The target is a serine aminopeptidase S33 domain-containing protein from Pseudomonadota.

Target sequence: MVEPSDFPCGKTPVMIPGPAGELEALCGCPREPAGATAVICHPHPLHGGTMHNKVVYTVARALEDLGLYTVRFNFRGVGASTGVFDAGRGETEDLLAVLRWAAGRRPGDRFWLAGFSFGSYVAARAVSRWATERLISIAPPVARFDFSEFPRPDCPWLVVQGDADEVVDPGAVFGWLEGLQPAPEVIRMEGAGHFFHGRLIELREQLKSALGA

Starting binder: MTEKEIKELIERFKKRPPTSKQAEKLLDILEEYQEEAVSSGSFDPQVMEDLFDLMDELEEIAKKNR

A model of the two together, with the target as the first chain:
Amino acid sequence: MVEPSDFPCGKTPVMIPGPAGELEALCGCPREPAGATAVICHPHPLHGGTMHNKVVYTVARALEDLGLYTVRFNFRGVGASTGVFDAGRGETEDLLAVLRWAAGRRPGDRFWLAGFSFGSYVAARAVSRWATERLISIAPPVARFDFSEFPRPDCPWLVVQGDADEVVDPGAVFGWLEGLQPAPEVIRMEGAGHFFHGRLIELREQLKSALGA
Amino acid sequence: MTEKEIKELIERFKKRPPTSKQAEKLLDILEEYQEEAVSSGSFDPQVMEDLFDLMDELEEIAKKNR
């Protein structure tokens, strides 16, 4: 029997076996567990993306506030994780390895997937391959990565997009969202840039409000 | 601001929390520093997690100044 205290929560990373070598991860514990675990994917490693990204951290804290266990991890070739960048294909296998590891430690939990920028592409790719209760996409790079190459995620889906985003074109995202059936739930953060500078408390509260309703 | 200065700031505010007005000013400074640190990819991961914890606390303190 796996007990909640066996989840390796804290600021000390753990190493998870992955398909291209070990994957570095940080785990968080909720105060009042709600029977779900989330895995959060970081943005593009070539733009300094790691599990320590401030948006990734903010998502993890919001989900912990809602009672989820959280896992942030470094994709292959990032931080102490081994391997090389594979433009989403290998990174999806990394995510699936982390999900299998987390499920072994939280048997019976429901699973949420979240990602920021590139990480949102990887998370969306994984939904057809892992029973996912909720998908959360922050600033999905729909002009750079082809979200149509895999089935539309069929779970409840929240998309958050700043309309002043200087990295991911908001017009491309909103136009893409108009074509999706059924439509995801959308939070448009007026005046927010890609990294949500000055807006992280608002992002955390908007996530909690939308997801904890 | 340097990594050493950030470590000292973290230790200082563990001992003596800032006022609401101090927290607002510190948040602006730390958000700029954090963005540079993330984009450079060169800072100690433990310091970054402690910095994020501090920024969380500062945001709660600053809320009193709506």
């Amino acid at each position: 029997m796996v007990e909640p205290s066996d989840f390796p929560c804290g600021k000390t990373p753990v190493m998870i076996p992955g398909p291209a070598g070990e994957l570095e991860a940080l785990c968080g514990c909720p105060r009042e567990p709600a029977g779900a675990t989330a895995v959060i994917c970081h943005p593009h490693p070539l733009h300094g993306g790691t599990m320590h990204n401030k948006v990734v951290y903010t998502v993890a804290r919001a989900l912990e506030d809602l009672g989820l266990y959280t896992v942030r991890f470094n994709f292959r070739g990032v931080g102490a994780s081994t391997g090389v960048f594979d433009a989403g294909r290998g990174e999806t296998e990394d995510l699936l390895a982390v999900l299998r590891w987390a499920a072994g430690r939280r048997p019976g939990d429901r699973f949420w997937l979240a990602g920021f920028s590139f990480g949102s592409y990887v998370a969306a790719r994984a939904v057809s391959r892992w029973a996912t209760e909720r998908l959360i996409s922050i600033a999905p790079p729909v002009a750079r990565f082809d979200f149509s190459e895999f089935p539309r995620p069929d779970c409840p889906w929240l998309v958050v997009q700043g309309d002043a985003d200087e990295v991911v074109d908001p017009g491309a995202v909103f136009g893409w969202l108009e074509g999706l059936q059924p439509a995801p739930e959308v939070i448009r953060m007026e005046g927010a840039g890609h990294f949500f500078h000055g807006r992280l408390i608002e992002l955390r509260e908007q996530l909690k409000s939308a997801l904890g309703a | 601001m340097t990594e050493k200065e950030i470590k000292e700031l973290i230790e200082r505010f563990k001992k003596r929390p800032p006022t609401s007005k101090q927290a607002e000013k510190l948040l602006d400074i730390l958000e700029e520093y954090q963005e540079e640190a993330v984009s450079s990819g060169s800072f100690d991961p433990q310091v970054m997690e402690d910095l994020f914890d501090l920024m969380d606390e500062l945001e709660e303190i600053a809320k009193k100044n709506r």

All structures and binding outcomes here come from computation, and none is measured.

## Step 1: E31A

The first swap, E31A in the binder's second helix, is predicted to weaken binding. It trims an acidic side chain to a methyl group. Neither version can be placed reliably on the target, so contacts cannot explain the loss. The starting design remains the parent, the best design so far and the base for the next swap.

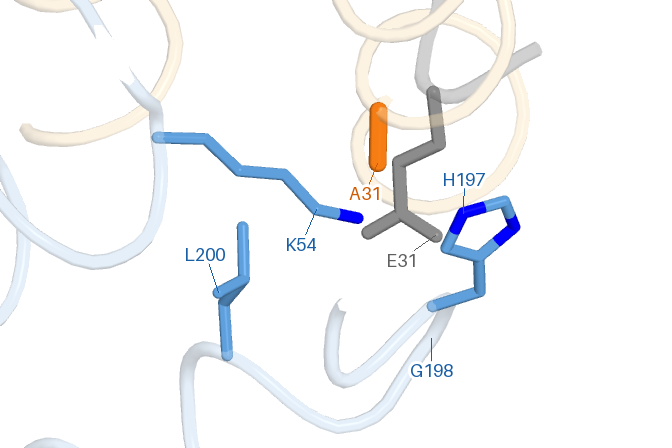
E31A near target Lys54, His197, Gly198 and Leu200, with the old side chain in gray, the new one in orange and target residues in blue. Dashes in these pictures mark polar contacts in a single prediction; the discussion ignores those that don't recur across predictions.

## Step 2: E31D+V38I+E49T

With E31D+V38I+E49T, computed binding goes down. Helix 2 gets a shorter acid and a larger branched side chain, while helix 3 loses a charge. The binding mode is still uncertain, and no single swap can be blamed.

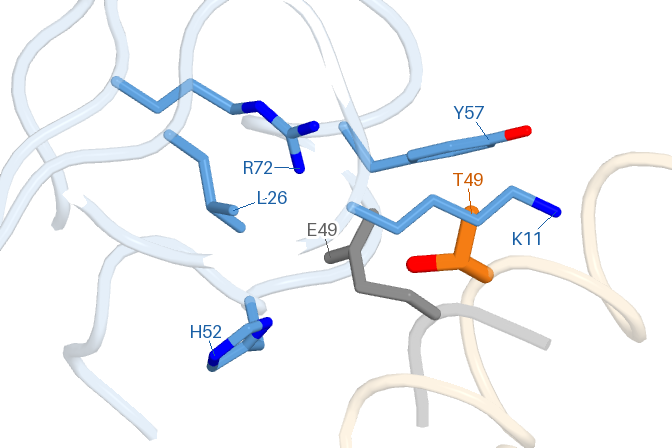
E49T beside target Lys11, Leu26, His52, Tyr57 and Arg72.

## Step 3: E49I

E49I gives a predicted loss. A branched hydrocarbon replaces the carboxylate, which hints that the acid is useful, but there are no dependable contacts to check this against. The parent stays.

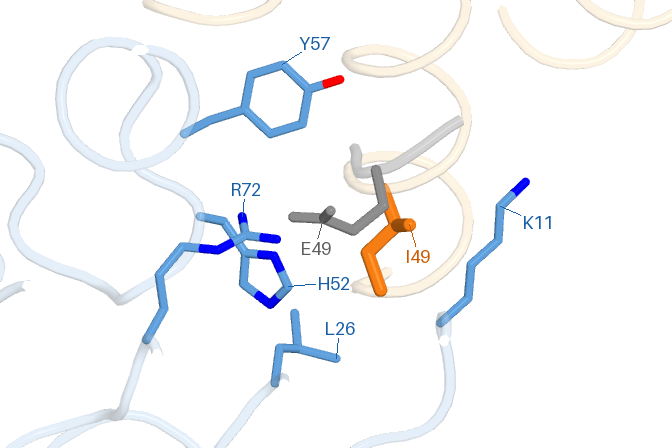
E49I with target Lys11, Leu26, His52, Tyr57 and Arg72.

## Step 4: F52L

F52L, in helix 3, is predicted to bind far better. The binder now takes a well-defined position, with its Leu52 resting against target His52, Lys54 and Tyr57. Both side chains are hydrophobic, so shape is the likely difference: leucine may fit where a larger, rigid ring cannot. This design becomes the parent.

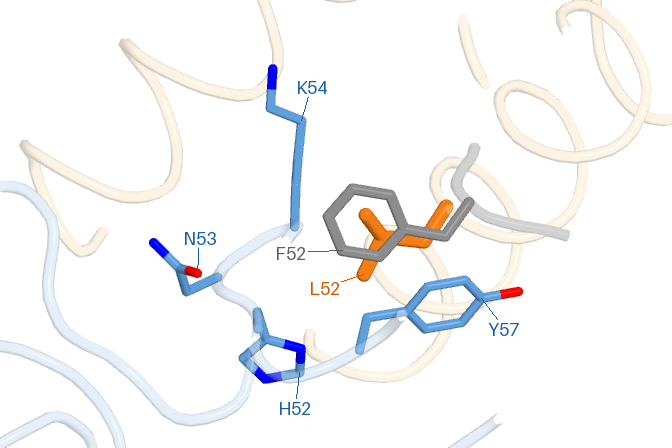
F52L among target His52, Asn53, Lys54 and Tyr57.

## Step 5: E49L

After E49L, the modelled interaction gets much weaker. In the parent, binder Glu49 lies against target Lys11, Leu26 and His52, hydrogen-bonds to that histidine and forms a salt bridge with target Arg72. Leucine can make neither polar interaction, which probably explains why the binder loses its defined placement. Glu49 is kept.

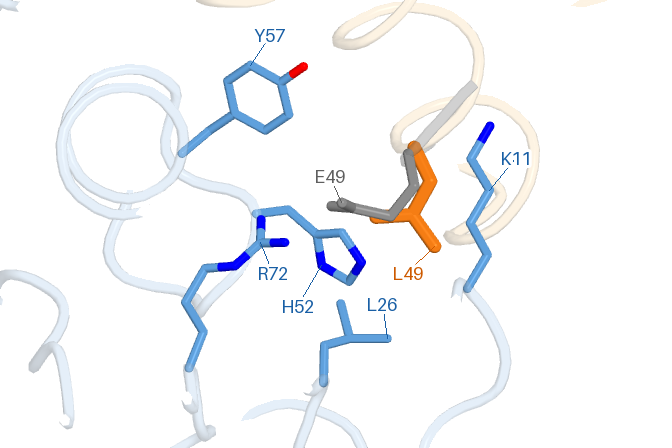
E49L next to target Lys11, Leu26, His52, Tyr57 and Arg72.

## Step 6: D53L

D53L is predicted to bind worse. Binder Asp53, in helix 3, forms salt bridges with target Lys11 and Arg61 and a hydrogen bond to target Tyr57. Leucine only grazes the tyrosine and arginine. A new hydrogen bond from binder Gln46 to target Thr12 apparently cannot make up for the missing acid, and the swap is dropped.

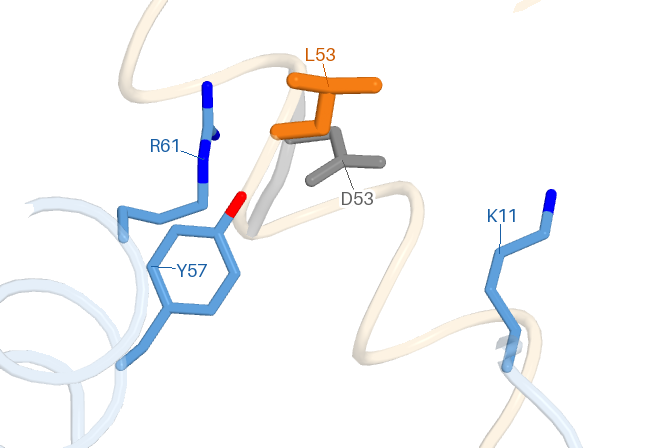
D53L with target Lys11, Tyr57 and Arg61.

## Step 7: Q34L+D50N+E59Q

Q34L+D50N+E59Q brings a large predicted loss. The parent's Gln34 hydrogen-bonds to the backbone of target His52 and touches target Lys54. Its Asp50 pairs with target Lys11, and its Glu59 leans on target Ile201. The variant has no reliable placement. Removing a hydrogen-bonding group and two negative charges is a plausible cause, though their shares cannot be separated.

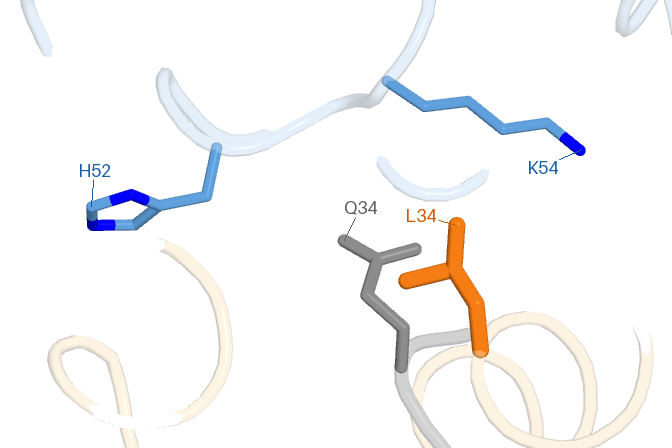
Q34L beside target His52 and Lys54.

## Step 8: E35W+D53L+D56W

Computed binding goes down sharply with E35W+D53L+D56W. All three binder acids form salt bridges in the parent: Glu35 with target Lys54, Asp53 with target Lys11 and Arg61, and Asp56 with target Arg204. Bulky hydrophobic groups seem a poor match for these basic residues, and the binding mode becomes uncertain. The loss exceeds that of D53L alone, suggesting that one or both tryptophans add to it.

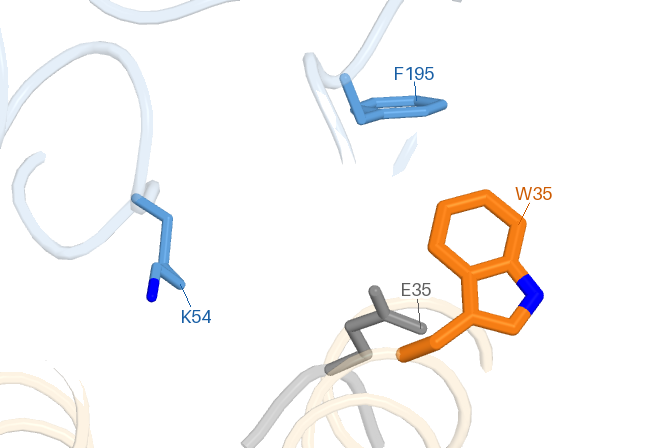
E35W near target Lys54 and Phe195.

## Step 9: E31R+D56W

E31R+D56W is predicted to weaken binding. Binder Glu31 hydrogen-bonds to target His197, whereas arginine finds no lasting partner. Binder position 56 trades its contact with target Tyr57 and its salt bridge to Arg204 for tryptophan packing against target Ile201, Arg204 and Glu205.

The binder also shifts. In helix 3, Pro45 gains contact with target His52, and Glu49 and Asp53 settle against target Tyr57. Helix 2 loses the links from Gln34, Glu35 and Val38 to target His52, Lys54 and Gly48, respectively. The new packing apparently does not repay these losses, so the F52L design remains the parent.

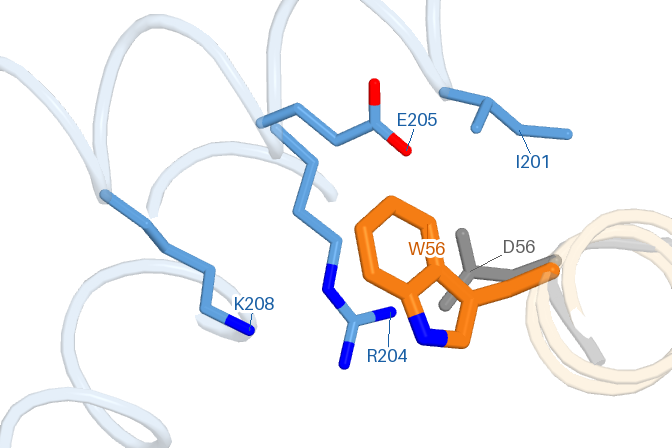
D56W with target Ile201, Arg204, Glu205 and Lys208, the old binder overlaid on the new pose.

## Step 10: Q34H+P45S

With Q34H+P45S, the modelled interaction gets stronger. Binder His34 keeps glutamine's hydrogen bond to the backbone of target His52 and its contact with target Lys54. Binder Ser45, in helix 3, touches target Pro13 as proline does, and adds a hydrogen bond to target His52. Meanwhile, target Lys54 changes salt-bridge partner from binder Glu35 to Glu31. The added hydrogen bond is a reasonable explanation, but neither swap is tested alone. Both are carried forward.

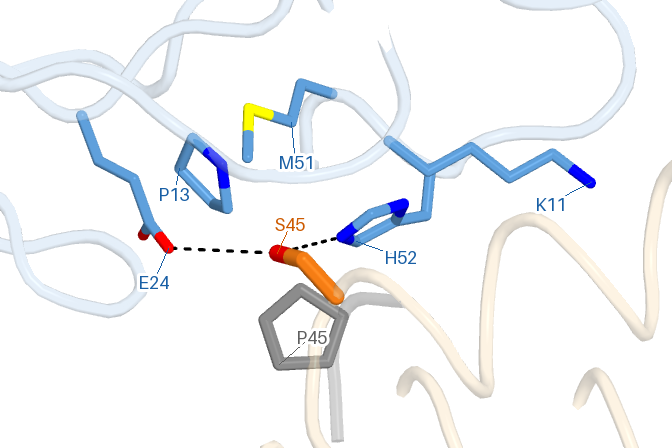
P45S among target Lys11, Pro13, Glu24, Met51 and His52.

## Step 11: V38E

V38E leaves computed binding about the same. Binder Val38, in helix 2, touches target Gly48. Glutamate keeps that contact and reaches further along the target loop, hydrogen-bonding to the backbones of Thr50 and Asn53 and to the Thr50 side chain. The cost of stripping water from a carboxylate may cancel the benefit. The parent is unchanged.

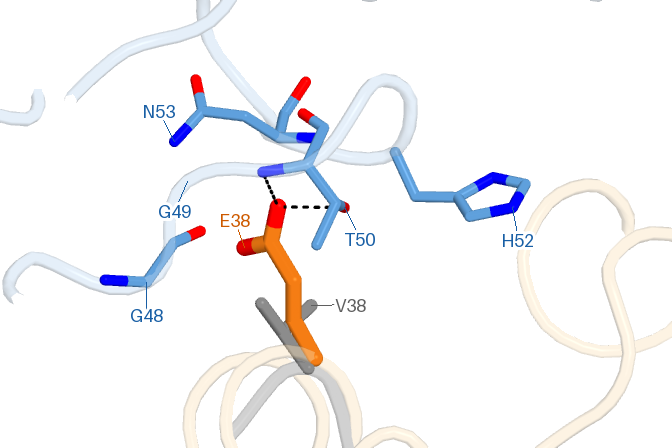
V38E beside target Gly48, Gly49, Thr50, His52 and Asn53.

## Step 12: E49M+D50V+E60I

E49M+D50V+E60I is predicted to bind far worse. In the parent, binder Glu49, Asp50 and Glu60 pair with target Arg72, Lys11 and Arg204, respectively. Their nonpolar replacements cannot do so, and no trustworthy binding mode emerges. Given step 5, losing Glu49 may be enough to account for this.

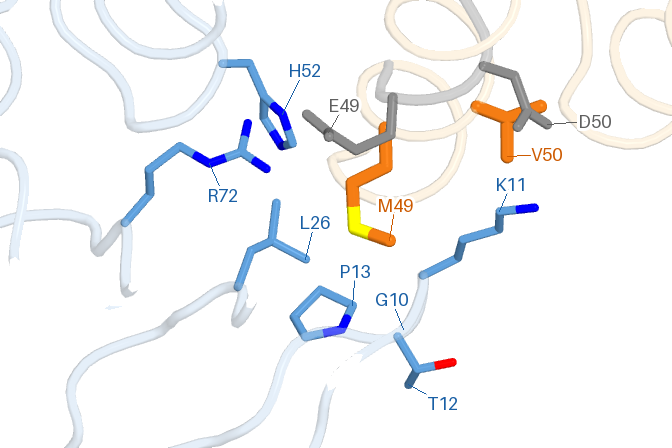
E49M+D50V with target residues including Lys11, Leu26, His52 and Arg72.

## Step 13: E31Y+E35R+E59D

Predicted binding holds roughly level with E31Y+E35R+E59D. Binder Tyr31 gives up the salt bridge to target Lys54 but lies against that lysine and target His197, perhaps an even trade. Binder position 35 has no persistent contact before or after, and Asp59 touches target Ile201 just as Glu59 does. None of the swaps is kept.

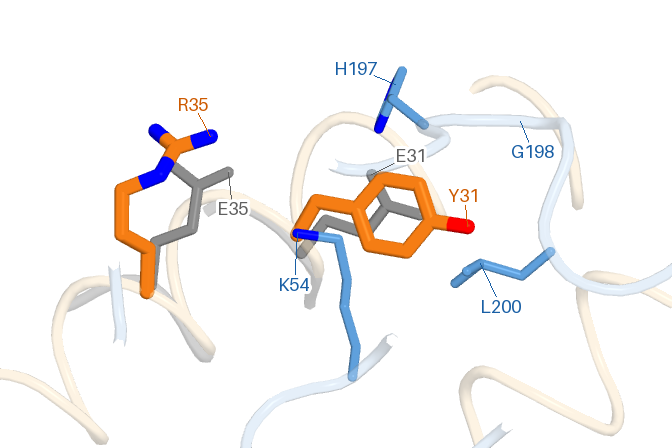
E31Y+E35R near target Lys54, His197, Gly198 and Leu200.

## Step 14: E49Y+D53A+K63R

For E49Y+D53A+K63R, the predicted loss is large. The binder gives up the acids that engage target Arg72, Lys11 and Arg61, and can no longer be placed with confidence. Binder Lys63, which touches target Ile201, is replaced more conservatively. Steps 5 and 6 point to the missing acids as the likelier cause.

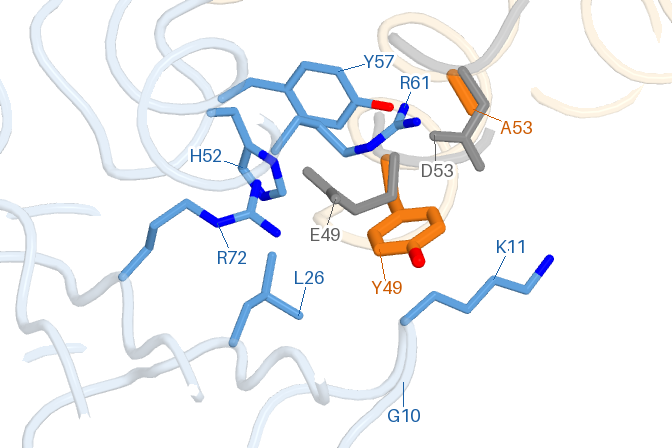
E49Y+D53A with target residues including Lys11, His52, Tyr57, Arg61 and Arg72.

## Step 15: V38E+D56E+K63V

Computed binding goes up with V38E+D56E+K63V. Binder Glu38 again hydrogen-bonds to target Thr50 and Asn53. Binder Glu56, one methylene longer than aspartate, keeps the salt bridges to target Arg61 and Arg204 and adds a hydrogen bond to target Tyr57. Binder Val63 lacks lysine's contact with target Ile201. Elsewhere, binder Asp28 gains a hydrogen bond to target His197, while binder Glu59 meets target Gly198 and hydrogen-bonds to the backbone of target Leu200.

V38E alone changes little on this parent, so the gain seems to need at least one of the other swaps. Longer reach at position 56 could help, as could less positive charge near a basic surface. All three swaps enter the parent.

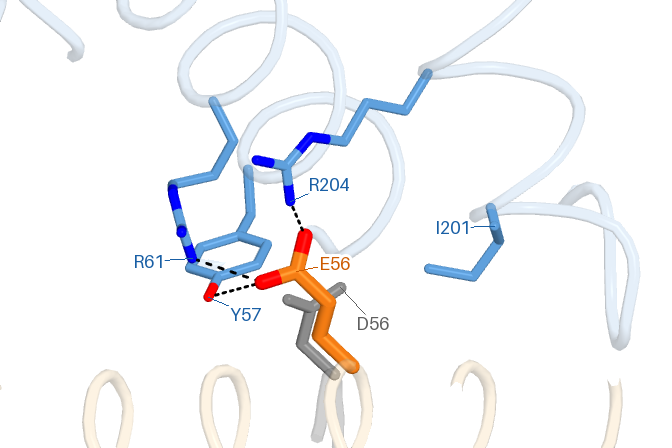
D56E among target Tyr57, Arg61, Ile201 and Arg204.

## Step 16: D28E

D28E, in helix 2, makes little difference to the modelled interaction. Binder Asp28 hydrogen-bonds to target His197, while the longer glutamate holds no stable contact. That bond therefore seems to contribute little. The parent keeps Asp28.

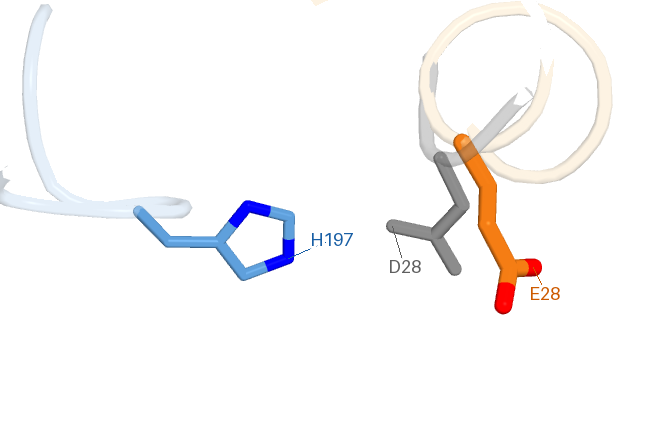
D28E beside target His197.

## The resulting design

The best design overall comes from step 15. It carries Q34H+V38E+P45S+F52L+D56E+K63V, has a confidently modelled interface and is predicted to bind far better than the start.

Final binder: MTEKEIKELIERFKKRPPTSKQAEKLLDILEEYHEEAESSGSFDSQVMEDLLDLMEELEEIAVKNR

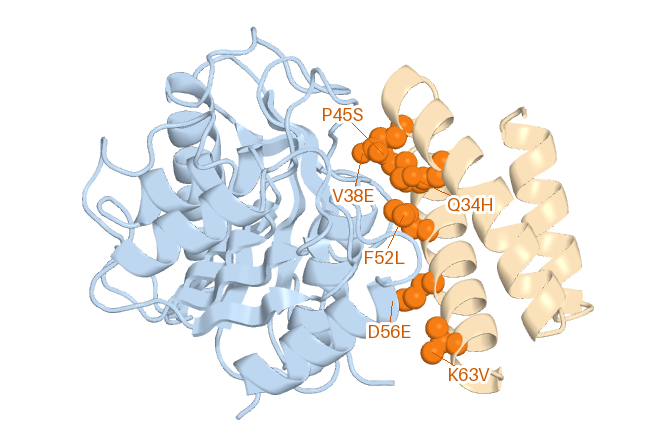
The whole final complex, with the target in pale blue, the binder in pale orange and side chains that differ from the start as orange spheres.

## What this target wants

The predictions favor an acidic face on binder helix 3, built around a modestly sized hydrophobic residue. Leucine in place of phenylalanine at position 52, against target His52, Lys54 and Tyr57, gives the clearest predicted gain. Among the binder's acids, Glu49 and Asp53 have the best support, pairing with target Arg72, Lys11 and Arg61. Acids at binder positions 50 and 56 also appear useful, though that evidence comes from combined swaps.

Around this core, the favored designs offer hydrogen bonds: binder His34 and Ser45 to target His52, and binder Glu59 to the backbone of target Leu200 and Ile201. Binder positions 28 and 38 tolerate some change, and hydrogen bonds lost or added there hardly move computed binding.

The predictions argue against phenylalanine at binder position 52 and against trading the salt-bridging acids of helix 3 for hydrophobic or aromatic side chains, above all at position 49.